# Mutating a Minibinder Against the KH Domain of uS3

The target is the KH type-2 domain of small ribosomal subunit protein uS3 from *Xanthomonas axonopodis* pv. *citri*.

Target sequence: VREMLRKKLAQAGVSKILIERPAKTARVTIHTARPGVVIGKRGEDIEKLRKEVSELMGVPAHINVTEVR

Starting binder sequence: NHHNPPPPPDSVRLEFDIAAALEGDSDEEFADVLAEQAIEQKKSARSKAQKEAYIESFKILVKILMFISGDKKTAKYFKKGLRKLRRA

The two are predicted to dock like this:
């Protein structure tokens, strides 16, 4: 399926992703109309993403999911 | 604020307009649009450390998109853009 990435991002209602690297930390903010789709069940999937980001950057990471209309 | 230390030399703020990228016709175009957004923002880098941080942040974007989409093919769409970003 050639359009899987765009379909999934559109289905999740993602409009903007902000990535910041302030002092000794990484901050990701995902702006979505459908935070439940992004976060997944009880936040377990997003915690795996946070760990991956932290490992790649070598600093503690924080992932925020912000609801937009 | 008052006695906040200056940000580290590798600090960056990279913003991706996903909605704009979704207006394209394909996953490859989606990826290319996002790469151009990163290239434009990297122009503000003032040090080698900041330039590298923009590149690393683009790699983080790719991981985030793989997570949201569940699409293991995501990384292949971004290879050209990553090469261009490194050269900018």

All structures and binding effects described here are computed predictions, not experimental measurements.

## Variant 1

With the binder mutations S11G/L14I/E23K, predicted binding appears essentially unaffected. Binder I14 keeps the backbone hydrogen bond that pairs its strand with target I19 and adds packing against that residue. Binder position 11 only grazes the target and position 23 makes no lasting contact. The starting design remains the current lead.

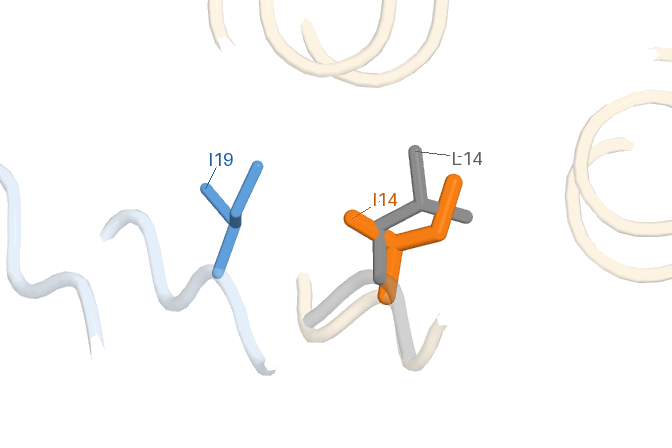
L14I beside target I19, with the old side chain in gray, the new in orange and the target in blue. The close-ups each come from a single predicted structure, whose polar contacts are dashed; a bond that most other predictions lack is treated as absent in the text.

## Variant 2

Assessed with I18H/D25L/F30E/L65I, the binder is predicted to underperform the current lead by a wide margin. Binder I18 lies along target V14 to I17, whereas histidine trades that packing for target L9. Binder E30 loses the phenylalanine's contacts with target R6 and L9, and L25 loses a backbone hydrogen bond to target R6. Polar groups probably suit this largely nonpolar patch poorly, though no mutation is isolated.

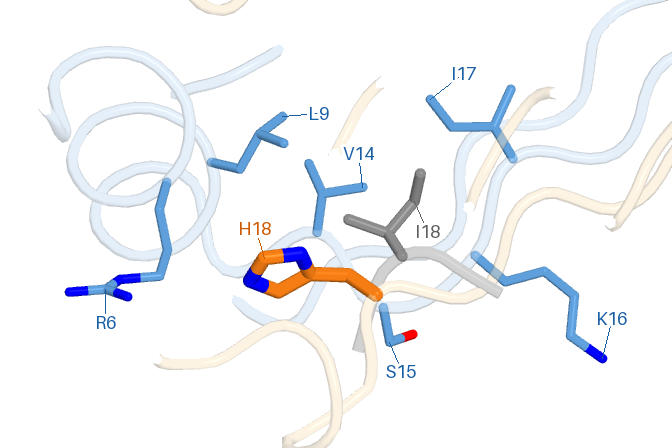
I18H with target R6, L9 and V14 to I17.

## Variant 3

We can call L14K/I60F/K63A a heavy loser for predicted binding. In the binder's third helix, F60 reaches target A26 and V28 but leaves target L56, which the shortened binder A63 also nearly releases. Nearby, binder I64 loses target I30, so the bulky ring may disturb how the helix sits.

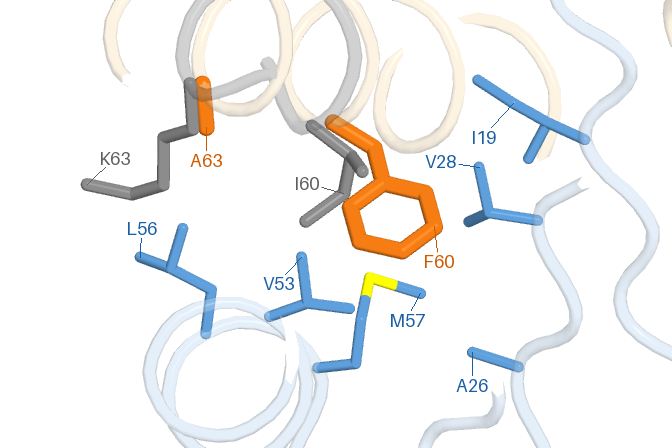
I60F/K63A with target I19, A26, V28, V53, L56 and M57.

## Variant 4

In the presence of V12I/D27E/F78L, modelled binding appears diminished. Binder D27 caps the start of a target helix, hydrogen bonding to the backbone of M4, L5 and R6 while forming a salt bridge with that arginine. Of these bonds, the longer glutamate retains only the one to the target R6 backbone. The weakened cap may contribute, but binder I68 also loses target V14 and I30.

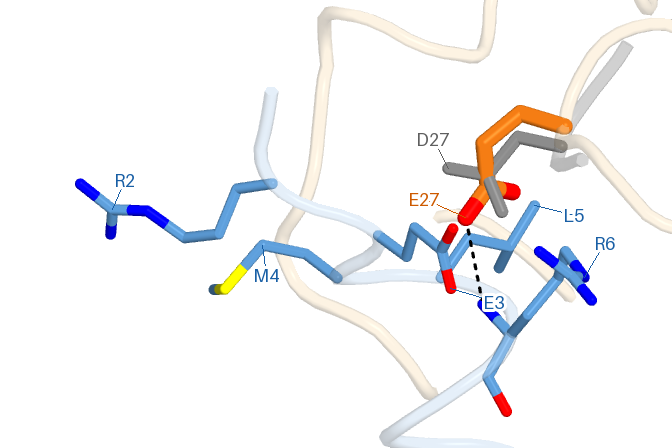
D27E beside target R2 to R6.

## Variant 5

Evaluated with E15Y/F16L/I60L/F78L, the binder falls short of the current lead in the prediction. Binder Y15 replaces a salt bridge to target K16 with a hydrogen bond, and binder L16 no longer reaches target I19. Binder L60 keeps the isoleucine's partners, so the strand mutations or a partial loss of the binder D27 cap seem likelier causes.

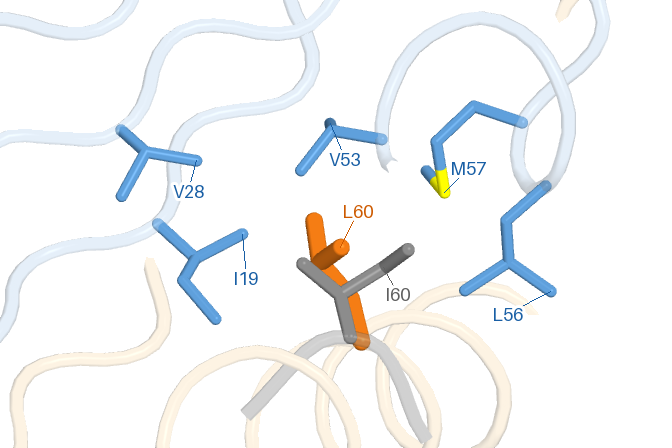
I60L among target I19, V28, V53, L56 and M57.

## Variant 6

A19K/K59L/L61I/S69V counts as a loser for predicted binding. Binder V69 adds contact with target M4, and binder L59 settles against target L56. However, binder I60 loses target L56, and binder I68 loses target V14 and I30. Gains at the rim may not repay losses in the hydrophobic center.

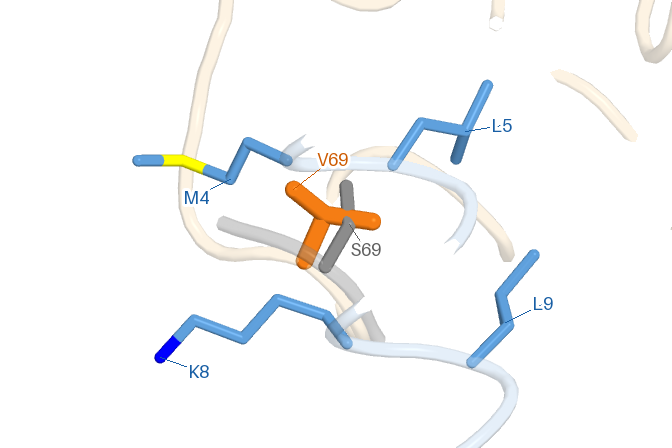
S69V with target M4, L5, K8 and L9.

## Variant 7

With D10S/S11H/I64P, computed binding appears about unchanged. Binder S10 gives up a salt bridge to target R21, while binder H11 meets target P22. Binder P64 keeps target V28 and exchanges target I17 and I30 for L49. Proline usually disrupts a helix, and the contacts do not explain its tolerance here.

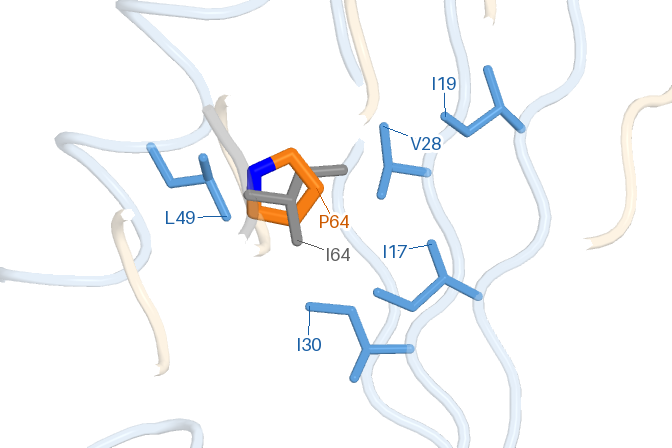
I64P among target I17, I19, V28, I30 and L49.

## Variant 8

Assessed with L14F/D17T/D27L/I64W, the binder is expected to perform far below the current lead. Binder L27 has no carboxylate, so the helix cap and the salt bridge to target R6 disappear. Binder W64 spreads to target L9, V14 and L49, while binder A19 loses its backbone bond to target S15. Both lost polar bonds and crowding are plausible causes.

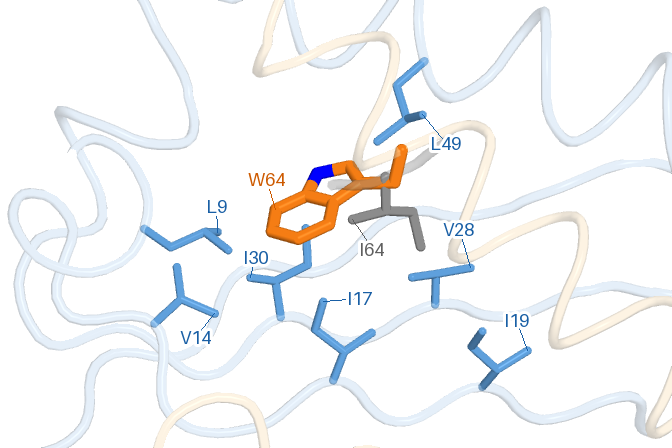
I64W with target L9, V14, I17, V28, I30 and L49.

## Variant 9

We can call L14F/F30T/F78Y a loser for modelled binding. Binder F14 and Y78 gain packing with target I19 and L5, respectively, but the small T30 gives up the ring's coverage of target L5, R6 and L9. Binder A19, L22 and I60 also shed contacts, so the cost cannot be assigned to position 30 alone.

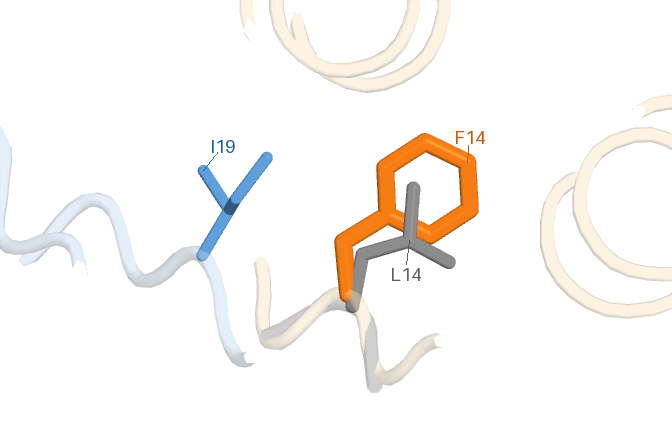
L14F beside target I19.

## Variant 10

In the presence of L14K/L22G/S69F, predicted binding appears greatly diminished. Glycine removes the binder L22 side chain from target R6 and A10 and may loosen the binder's first helix. Binder F69 gains target L9, but binder I64 and F67 lose target I30 and I46, respectively. L14K keeps its backbone bond, yet its recurrence from variant 3 makes it suspect too.

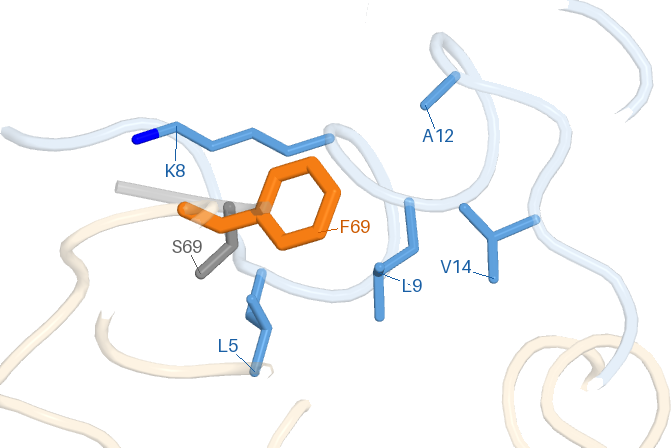
S69F with target L5, K8, L9, A12 and V14.

## Variant 11

Evaluated with L14I/G24A/S57D/K73N, the binder is predicted to outperform the current lead. Binder D57 touches target I19 as serine did and adds a salt bridge to target R21, against which binder A53 now rests. Binder I14 again packs with target I19, while A24 and N73 change little at the interface. Since L14I brings no evident gain in variant 1, the new charge pair is the likeliest explanation, although it is not isolated. This variant becomes the current lead, and all its mutations carry forward.

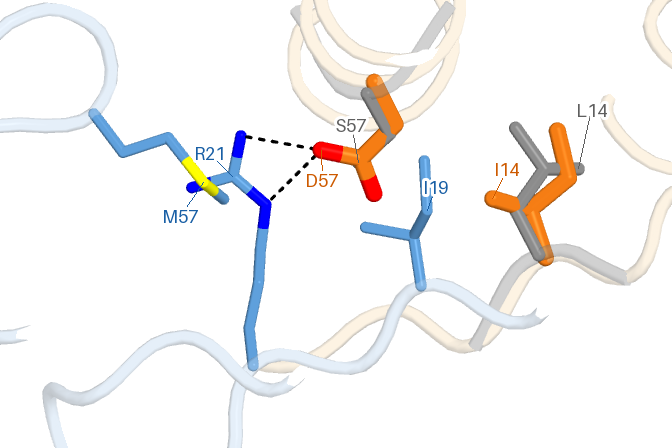
L14I/S57D with target I19, R21 and M57.

## Variant 12

H3N/S11G/K59I counts as neutral for predicted binding. Binder N3 and G11 make no lasting contact with the target. Binder I59 gains target L56, and binder E56 forms a salt bridge with target R21, but these additions bring no clear benefit and the current lead stands.

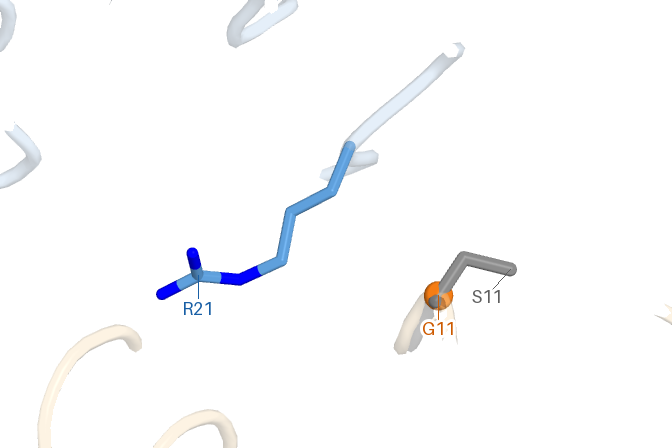
S11G near target R21.

## Variant 13

With D10E/K48E/E56Q, modelled binding appears largely unaffected. Binder E56 only brushes target R21, whereas Q56 hydrogen bonds to it and to the target L56 backbone, and lies against target M57. An amide can both donate and accept hydrogen bonds, which suits this site. Binder E10 and E48 offer little or no contact, and the variant is not kept.

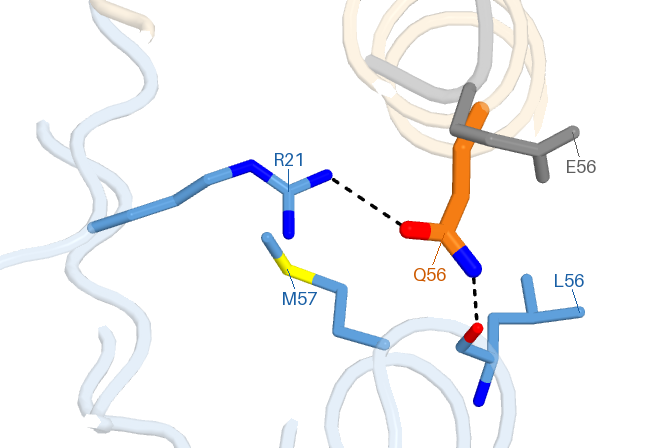
E56Q with target R21, L56 and M57.

## Variant 14

Assessed with D27E/F30A/E56Q/K84R, the binder is predicted to perform like the current lead, which stays in place. Here binder E27 keeps the salt bridge to target R6 and most of the cap, unlike in variant 4. Binder A30 loses target L5 and L9, while binder Q56 repeats its hydrogen bonds. Neither aspartate at 27 nor a ring at 30 seems indispensable in this combination.

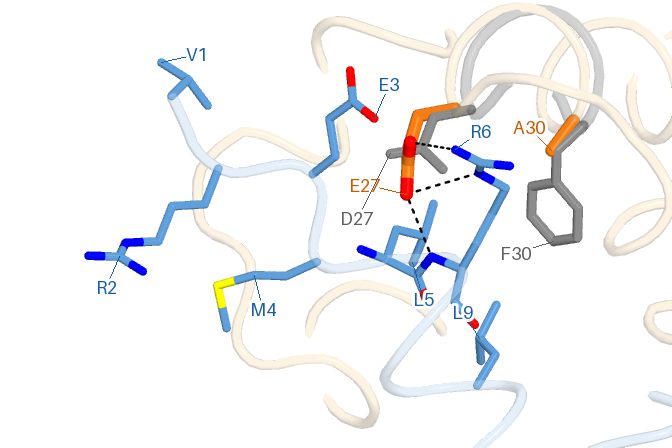
D27E/F30A with target V1 to R6 and L9.

## Variant 15

We can call V12S/E15Q/I68N a severe loser for computed binding. Binder I68 nestles among target L9, V14 and I30, a hydrophobic site that asparagine hardly engages. Binder Q15 also forfeits the salt bridge to target K16, while binder S12 keeps its backbone bond. A polar amide in that site is probably costly, and the lost charge pair may add to the penalty.

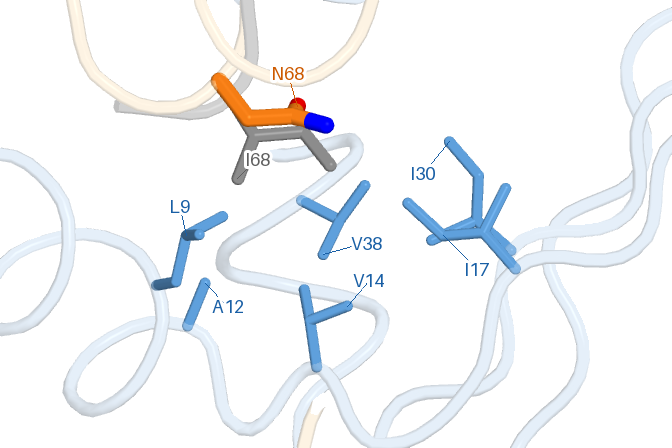
I68N among target L9, V14, I17, I30 and V38.

## Variant 16

In the presence of I18M/A19S/D71V, predicted binding appears reduced. Binder M18 preserves the isoleucine's contacts, though its flexible chain may cost more to order. Binder S19 keeps its backbone bond to target S15 but loses the packing there, and binder V71 only skims target M4, which aspartate rests against. These modest changes single out no cause.

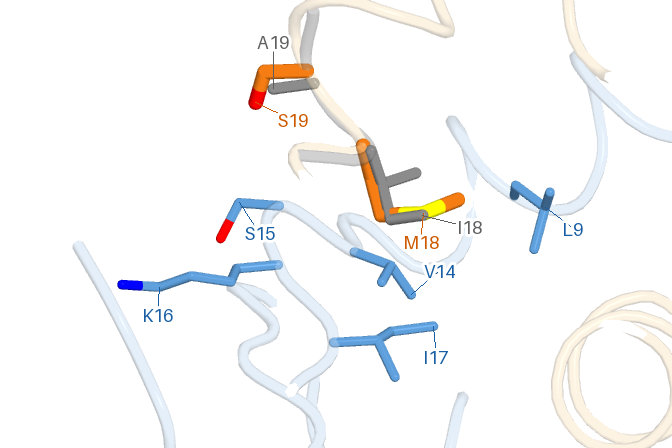
I18M/A19S with target L9 and V14 to I17.

## Variant 17

Evaluated with D10E/E56Q/I60V, the binder is predicted to outperform the current lead, and replaces it. Binder E10 and Q56 behave as in variant 13, while V60 keeps the isoleucine's contacts with target I19, V53, L56 and M57. That comparison points toward I60V in this setting, although variant 13 also carries K48E. The smaller side chain may fit with less strain, but the contacts do not show why it would help.

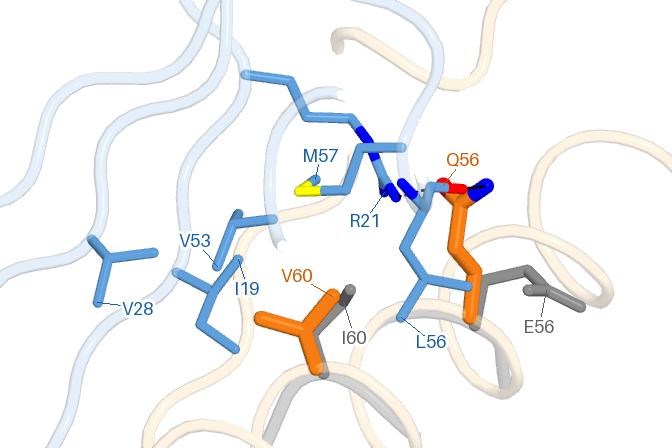
I60V/E56Q with target I19, R21, V28, V53, L56 and M57.

## The final design

Variant 17 is the best overall and is predicted to bind far better than the start. It carries D10E/L14I/G24A/E56Q/S57D/I60V/K73N.

Final binder sequence: NHHNPPPPPESVRIEFDIAAALEADSDEEFADVLAEQAIEQKKSARSKAQKEAYIQDFKVLVKILMFISGDKNTAKYFKKGLRKLRRA

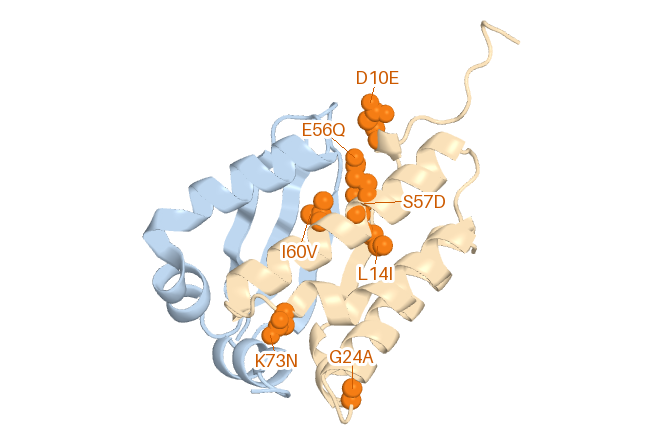
The final complex, with the target in pale blue, the binder in pale orange and side chains that differ from the start as orange spheres.

## What this target wants from a binder

The predictions favor moderately sized aliphatic side chains at the center of the binder's third helix: V60 against target I19, V53, L56 and M57; binder I64 against target I17, V28 and I30; and binder I68 against target L9, V14 and I30. Alongside, binder I14, F16, I18 and A19 hydrogen bond through their backbones to the target strand from S15 to I19. Binder L22 and F30 cover the target helix around R6, although alanine at 30 is tolerated in one combination.

Around this core, the predictions favor complementary polar groups. Binder D27 caps the target helix and pairs with target R6, binder E15 pairs with target K16, and binder R13 with target E20. Binder D57 and Q56 both engage target R21.

Because the mutations come in groups, the cautions are inferences. The predictions disfavor variants with large aromatics at binder positions 60, 64 or 69, polar residues at 18, 30 or 68, lysine at 14, glycine at 22, or no acid at 15 or 27. They also disfavor adding contacts at the rim at the expense of packing in the core.